# Substitutions in a minibinder against a cyanobacterial thioredoxin family protein

The binder covers a surface of a Cyanophyceae thioredoxin family protein formed mainly by loops, which present a tryptophan, two adjacent aspartates and a stretch of mixed basic and nonpolar residues, alongside a phenylalanine on a helix. The 65-residue starting design meets this surface with its first two helices. All structures and binding effects here are computed, not measured.

Target sequence: MVLSVSERTFTKEVLESQVPVLVNFEAPWCGLCHIIKPLLLQFKSQCGEEIKLVEVNADDNFKLSTTYRLKTLPTLLLIQNGIVRKRLEGFRGREDFFAALSEIKDSYTNLPRTYNSTERRLKATTL

Starting binder sequence: DSEVEFFNYQYRELRKYVKKVPPEEGIRLVRQELRAVKRAKNKKIKRKRQKELRKLLRKLEKEAQ

Backbone model:
Amino acid sequence: MVLSVSERTFTKEVLESQVPVLVNFEAPWCGLCHIIKPLLLQFKSQCGEEIKLVEVNADDNFKLSTTYRLKTLPTLLLIQNGIVRKRLEGFRGREDFFAALSEIKDSYTNLPRTYNSTERRLKATTL
Amino acid sequence: DSEVEFFNYQYRELRKYVKKVPPEEGIRLVRQELRAVKRAKNKKIKRKRQKELRKLLRKLEKEAQ
């Protein structure tokens, strides 16, 4: 379940968040928004508590839509310490959306890297 | 202007979407958008879009009858 954020809750849930927040601007009439929702949920499950995922209905929260200068939907903002770190927009489909999420995952996981990597074990055997 | 671009995008996508849903759902969405467009800062796009949305609403209301 993705937390829905409004103009009233945006400061608390996004700008004041202690972890990076991926903000998904969407709307009911946005077909691509419906298509990418499962990918966003998968991304959230992969990132655990390292990245907070929220959604904003762009029609219901017009002040946010104008503040962040939305042009198309979906538009994703990665906000950290109240600052927009990445802006992702103009998606054509599932593939370029998936690539964009992968880039965020690689760049913005800030927990110590989980050491389940086979590479670590291989390196240890070459002494 | 990003406001004008977003309202043009929104209107284009809304028109496509209302063709894919029952007229009653289309009516609901168009009425919701008429309320949203009142917040537009650009007076030209606001007036143009309100006129277009009211025309679309009347068409959908006829289809629902």
């Amino acid at each position: 379940m993705v937390l829905s954020v409004s103009e009233r809750t945006f400061t608390k849930e996004v700008l004041e968040s202690q972890v990076p927040v991926l903000v998904n601007f969407e709307a009911p009439w946005c077909g691509l928004c419906h298509i990418i929702k499962p990918l966003l949920l998968q991304f959230k499950s992969q990132c655990g508590e390292e990245i907070k995922l929220v959604e904003v209905n762009a029609d219901d929260n017009f002040k946010l839509s104008t503040t962040y200068r939305l042009k198309t939907l979906p538009t994703l903002l990665l906000i950290q310490n109240g600052i927009v770190r990445k802006r992702l927009e103009g998606f054509r489909g599932r593939e370029d959306f998936f690539a964009a999420l992968s880039e965020i995952k690689d760049s913005y996981t800030n927990l110590p890297r989980t050491y389940n990597s086979t590479e670590r074990r291989l390196k240890a055997t070459t002494l | 202007d990003s406001e004008v671009e977003f309202f043009n995008y929104q209107y284009r996508e809304l028109r496509k979407y209302v063709k894919k849903v029952p007229p009653e759902e289309g009516i609901r969405l168009v009425r919701q958008e008429l309320r949203a467009v009142k917040r537009a800062k650009n007076k030209k796009i606001k007036r143009k879009r309100q006129k277009e949305l009211r025309k679309l609403l009347r068409k959908l209301e006829k289809e629902a009858q």

Each mutant is compared with its parent, the best design at that point.

## Phenylalanine 6 to tyrosine and glutamate 33 to lysine

The binding prediction for phenylalanine 6 to tyrosine with glutamate 33 to lysine is a gain. In helix 2, binder Glu33 lies near the like-charged target Asp59, whereas Lys33 forms a salt bridge with it. In helix 1, binder Tyr6 keeps target Leu70 and Lys71 but loses Ala58 and Leu73. Turning repulsion into attraction is a plausible cause, although neither substitution is tested alone. Both are carried forward.

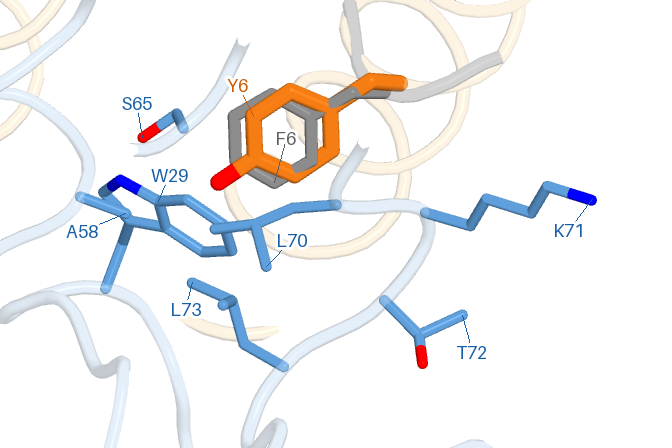
Phenylalanine 6 to tyrosine near target Leu70, Lys71 and Leu73, with the old side chain gray, the new one orange and target residues blue. In every panel, a dashed line is a polar contact in that particular model; only those that persist from model to model count as bonds in the text.

## Phenylalanine 7 to valine and lysine 33 to arginine

With phenylalanine 7 to valine and lysine 33 to arginine, predicted affinity comes out behind the parent's. Binder Val7 still touches target Phe62, and Arg33 keeps the salt bridge to target Asp59 but no longer packs against it. The smaller valine or the altered fit of arginine could be responsible. Neither is kept.

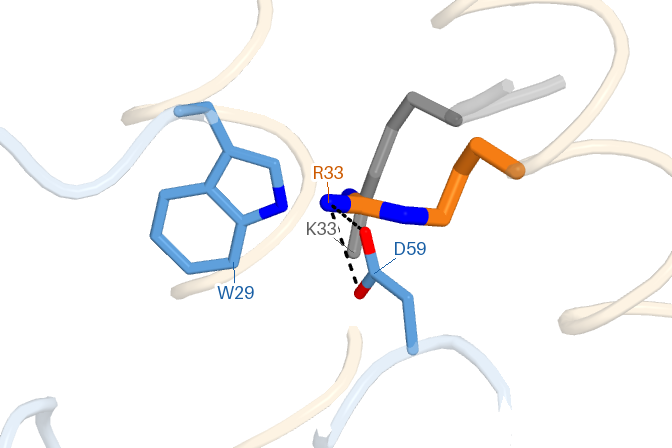
Lysine 33 to arginine, with target Trp29 and Asp59.

## Glutamate 3 to glutamine and tyrosine 6 to arginine

The mutant combining glutamate 3 to glutamine and tyrosine 6 to arginine is predicted to bind far worse. It cannot be placed reliably on the target. In the parent, Glu3 only grazes target Phe62, while Tyr6 rests against target Leu70 and Lys71. Replacing that ring with a positive charge beside a lysine may be unfavorable, though the two effects are not separated.

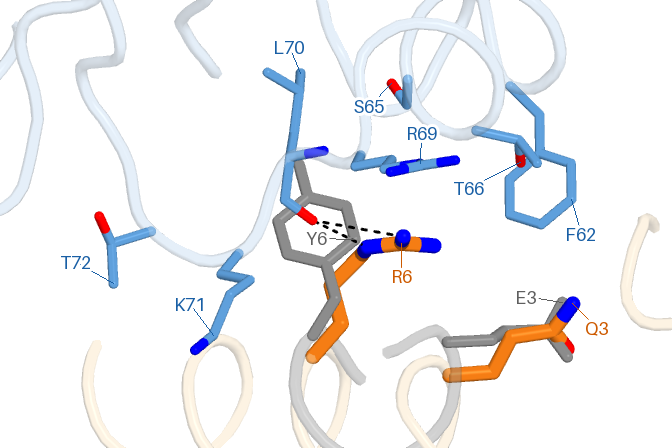
Glutamate 3 to glutamine and tyrosine 6 to arginine, with target Phe62, Arg69, Leu70 and Lys71.

## Leucine 14 to glutamate

When leucine 14 to glutamate is introduced, the modelled complex is far weaker. Binder Leu14, in helix 1, lies against target Trp29, and the mutant has no dependable binding mode. A carboxylate is costly to remove from water and probably makes a poor partner for the indole ring.

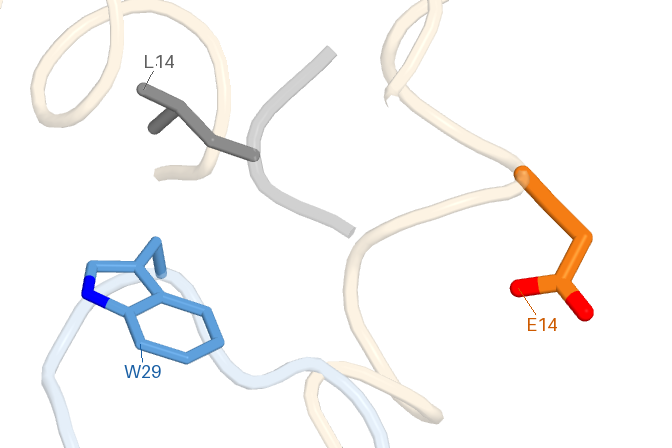
Leucine 14 to glutamate, overlaid on the parent's pose beside target Trp29.

## Lysine 33 to methionine

The prediction for lysine 33 to methionine is a large loss of binding. Methionine has a similar shape but cannot form the salt bridge to target Asp59, and the binder's placement becomes uncertain. The missing charge probably matters, although the starting design docks without it.

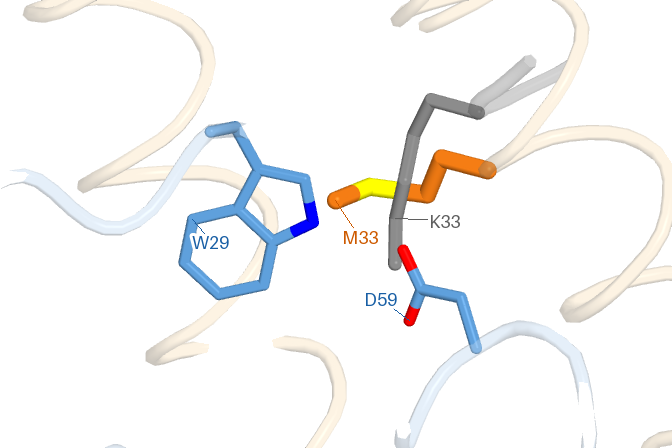
Lysine 33 to methionine, with target Trp29 and Asp59.

## Glutamine 10 to tryptophan

The computed affinity of the glutamine 10 to tryptophan mutant falls behind the parent's. Either residue touches target Trp29 from helix 1, but in the mutant, binder Leu14 loses Trp29 and binder Tyr17 loses target Gly31 and His34. The bulky ring may displace this end of the helix, outweighing a new salt bridge between binder Glu5 and target Lys71.

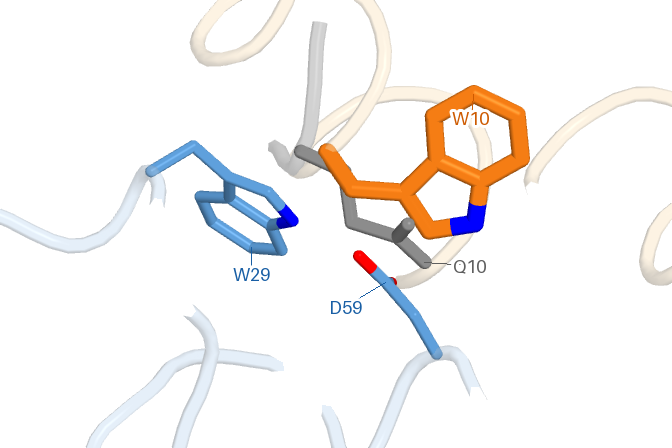
Glutamine 10 to tryptophan, with target Trp29 and Asp59.

## Tyrosine 9 to methionine

The tyrosine 9 to methionine mutant is expected to bind far worse. Binder Tyr9 sits against target Trp29, Thr72 and Leu73 and hydrogen bonds to the Leu73 backbone. Methionine has neither the ring nor the hydroxyl, which may explain why no well-defined complex emerges.

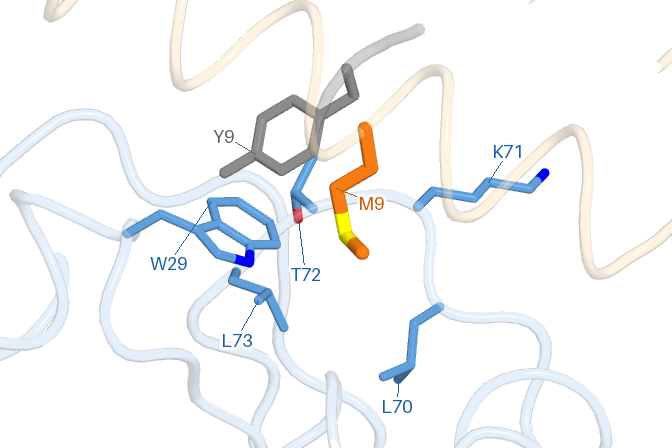
Tyrosine 9 to methionine, with target Trp29, Thr72 and Leu73.

## Glutamine 10 to histidine and tyrosine 17 to phenylalanine

When glutamine 10 to histidine and tyrosine 17 to phenylalanine are introduced together, the predicted complex is far weaker. Its geometry is unresolved. Both parent residues touch target Trp29, and Tyr17 also reaches target Gly31 and hydrogen bonds to His34. Losing the hydroxyl, placing a ring at binder position 10, or both could account for the decline.

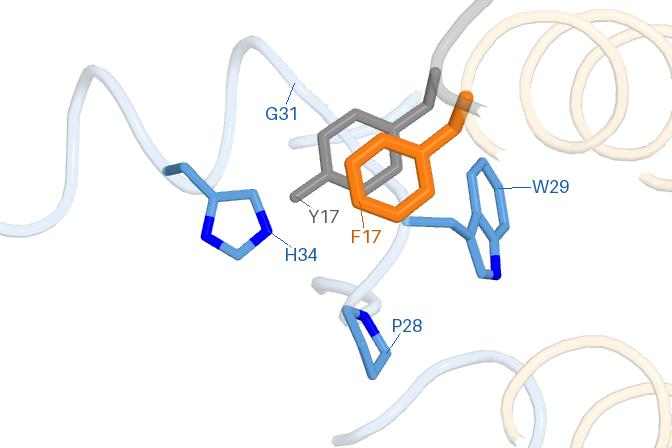
Tyrosine 17 to phenylalanine, with target Pro28, Trp29, Gly31 and His34.

## Glutamine 32 to tryptophan

The binding prediction for glutamine 32 to tryptophan is a large loss. Binder Gln32, in helix 2, only brushes target Pro28, so lost contacts do not explain the mutant's failure to dock convincingly. An indole may be too large or too nonpolar for the space beside target Asp59 and Asp60.

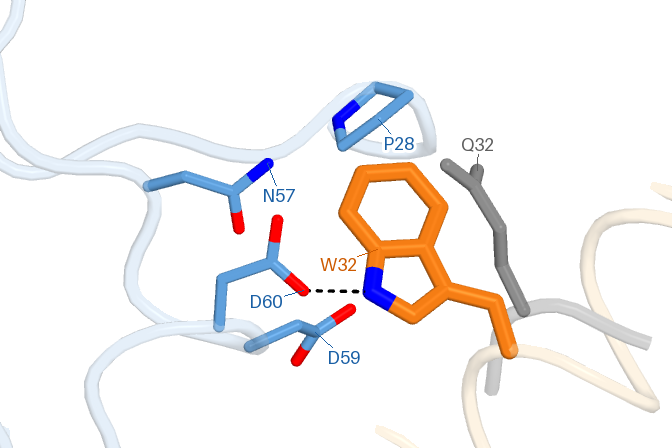
Glutamine 32 to tryptophan, with target Pro28, Asn57, Asp59 and Asp60.

## Lysine 33 to tryptophan

With lysine 33 to tryptophan, modelled affinity comes out far behind the parent's. No trustworthy pose is found. Like methionine, tryptophan cannot pair with the charge of target Asp59, and its bulk may add to the penalty.

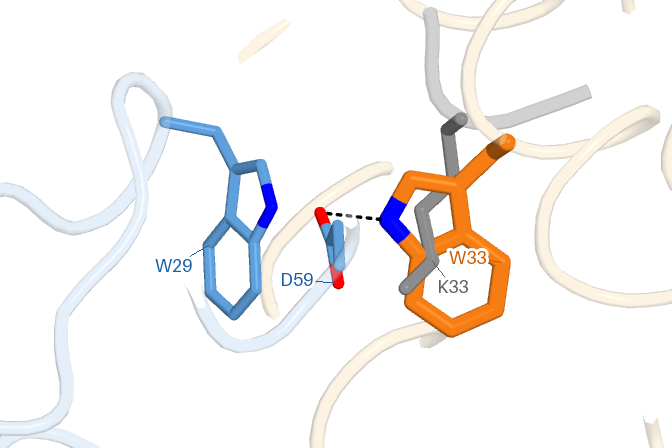
Lysine 33 to tryptophan, with target Trp29 and Asp59.

## Leucine 53 to tyrosine

The leucine 53 to tyrosine mutant is predicted to bind far better. Neither side chain, in helix 3, makes steady contact with the target. Elsewhere, binder Ser2 gains target Arg69 and Lys71, and binder Glu5 also meets Lys71. Binder Tyr17 loses target Gly31 and His34, and binder Leu29 loses target Pro28. These contacts offer no direct explanation, although altered packing among the helices might reposition the binding face. Tyr53 is carried forward.

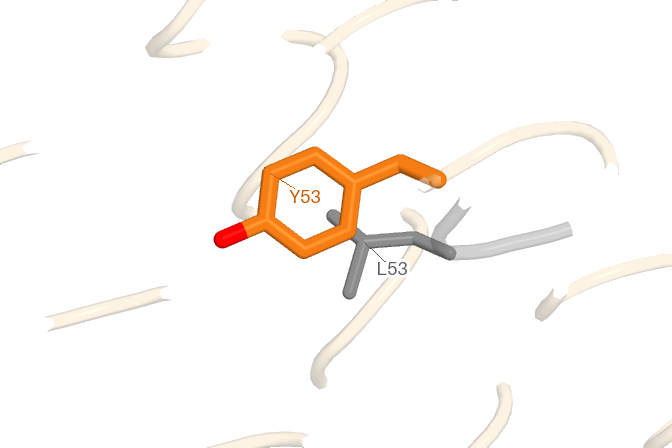
Leucine 53 to tyrosine, with no target residue near enough to be drawn.

## Leucine 14 to phenylalanine and lysine 33 to glutamine

When leucine 14 to phenylalanine and lysine 33 to glutamine are introduced, the computed complex is far weaker. The binder lacks a reliable placement. Both parent residues now touch target Trp29, and Lys33 still pairs with target Asp59. Neutralizing the lysine fits the earlier losses, but the larger phenylalanine may also contribute.

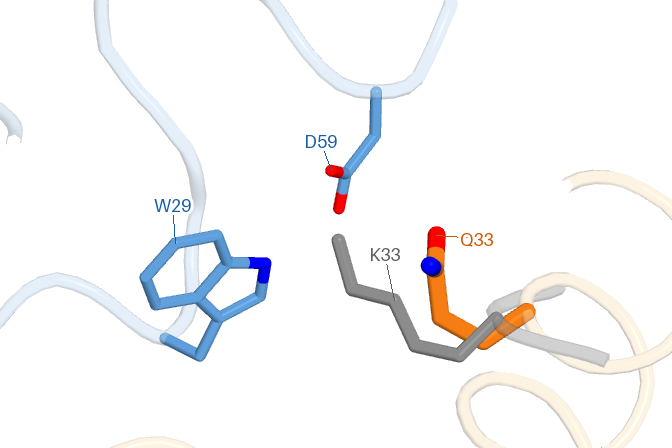
Lysine 33 to glutamine, overlaid on the parent's pose with target Trp29 and Asp59.

## Leucine 14 to methionine and lysine 33 to tyrosine

The prediction for leucine 14 to methionine with lysine 33 to tyrosine is a large loss of binding. Binder Met14 keeps the contact with target Trp29, whereas Tyr33 scarcely reaches target Asp59 and forms no salt bridge. New hydrogen bonds to Asp59 from binder Tyr6 and Gln10 do not compensate. The lost charge is again a likely factor, though it is not isolated here.

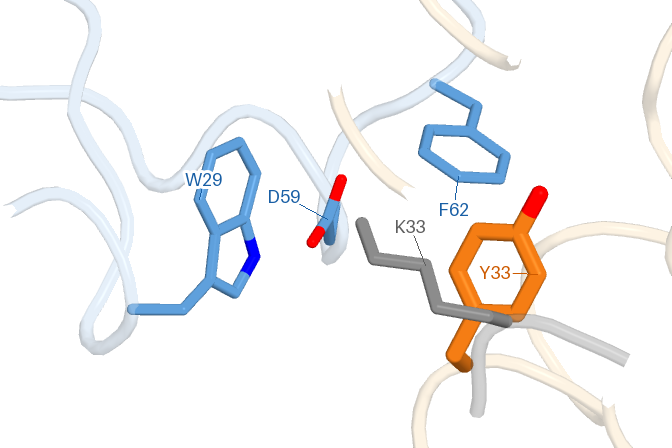
Lysine 33 to tyrosine, with target Trp29, Asp59 and Phe62.

## Alanine 36 to histidine

The predicted affinity of the alanine 36 to histidine mutant comes out ahead of the parent's. Binder Ala36, one turn along helix 2 from Lys33, makes no consistent target contact. His36 lies against target Asp59 and Phe62 and hydrogen bonds to the Asp59 backbone. The imidazole, both aromatic and polar, appears to span a gap that a methyl group cannot. His36 is carried forward.

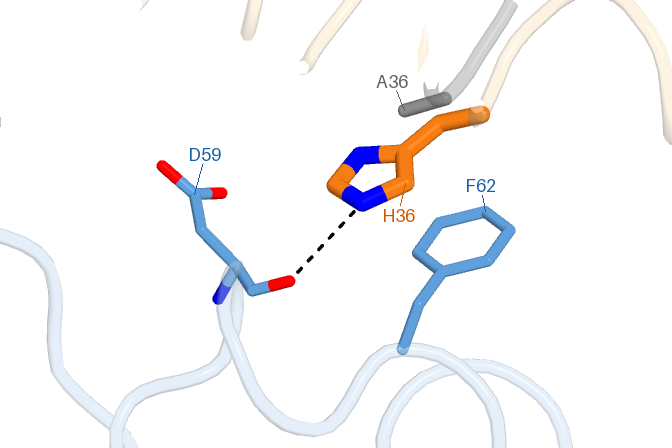
Alanine 36 to histidine, with target Asp59 and Phe62.

## Glutamine 10 to tyrosine

The glutamine 10 to tyrosine mutant is expected to bind far worse. The parent's Gln10 rests on target Trp29, while the mutant has no settled pose. Together with the tryptophan and histidine mutants, this suggests that rigid rings fit here less well than a slender, flexible amide.

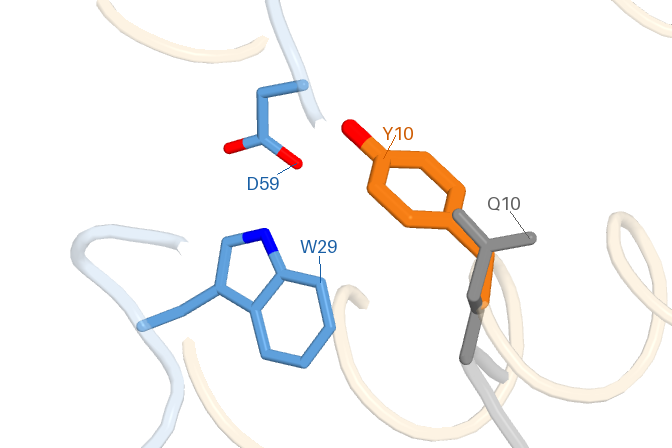
Glutamine 10 to tyrosine, with target Trp29 and Asp59.

## Glutamate 5 to glutamine

When glutamate 5 to glutamine is introduced, the modelled complex is about as tight as the parent's. Both side chains lie against target Lys71, suggesting that this contact depends little on charge. The parent is retained.

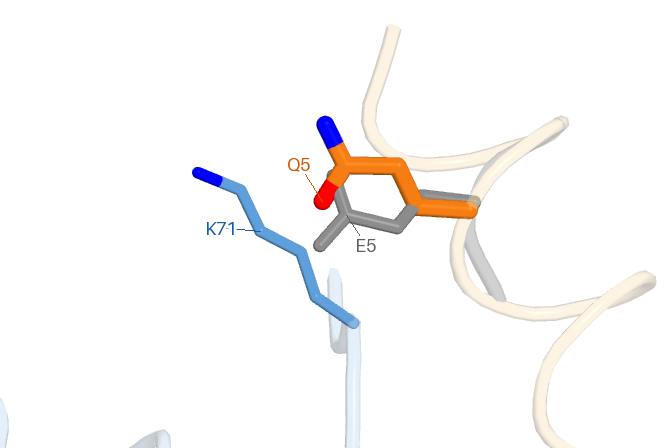
Glutamate 5 to glutamine, with target Lys71.

## The final design and the target's preferences

The best design carries phenylalanine 6 to tyrosine, glutamate 33 to lysine, alanine 36 to histidine and leucine 53 to tyrosine. It is predicted to bind far better than the starting design, with a confidently modelled interface.

Final binder sequence: DSEVEYFNYQYRELRKYVKKVPPEEGIRLVRQKLRHVKRAKNKKIKRKRQKEYRKLLRKLEKEAQ

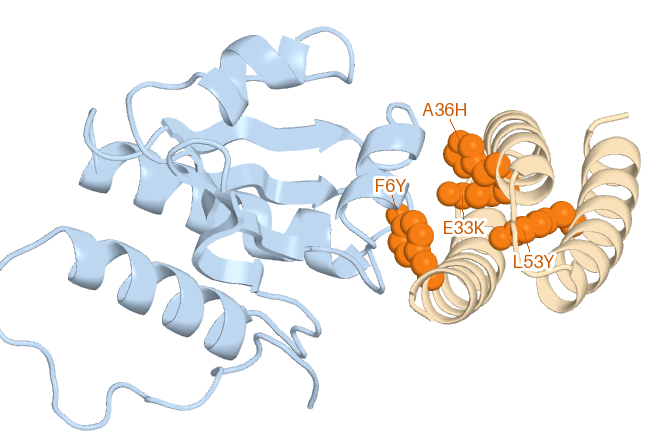
The final complex, with the target pale blue, the binder pale orange and side chains that differ from the start as orange spheres.

The predictions favor a first helix that surrounds target Trp29 with Tyr9, Gln10, Glu13, Leu14 and Tyr17. Within this group, they favor a ring with a hydroxyl at position 9 to reach the target Leu73 backbone, a slim side chain at 10 and a nonpolar one at 14. Aromatic residues at binder positions 6 and 7 cover target Leu70, Lys71 and Phe62, although their value is tested only in double mutants. Position 5 accepts either glutamate or glutamine.

On helix 2, the predictions favor polar partners for the target's acidic loop: Gln32 hydrogen bonding to Asp59 and Asp60, Lys33 pairing with Asp59, and His36 bridging Asp59 and Phe62. Tyrosine at binder position 53 is also favored, apparently indirectly. The substitutions predicted to be best avoided are neutral replacements for Lys33, rings at position 10, methionine at 9, glutamate at 14 and tryptophan at 32.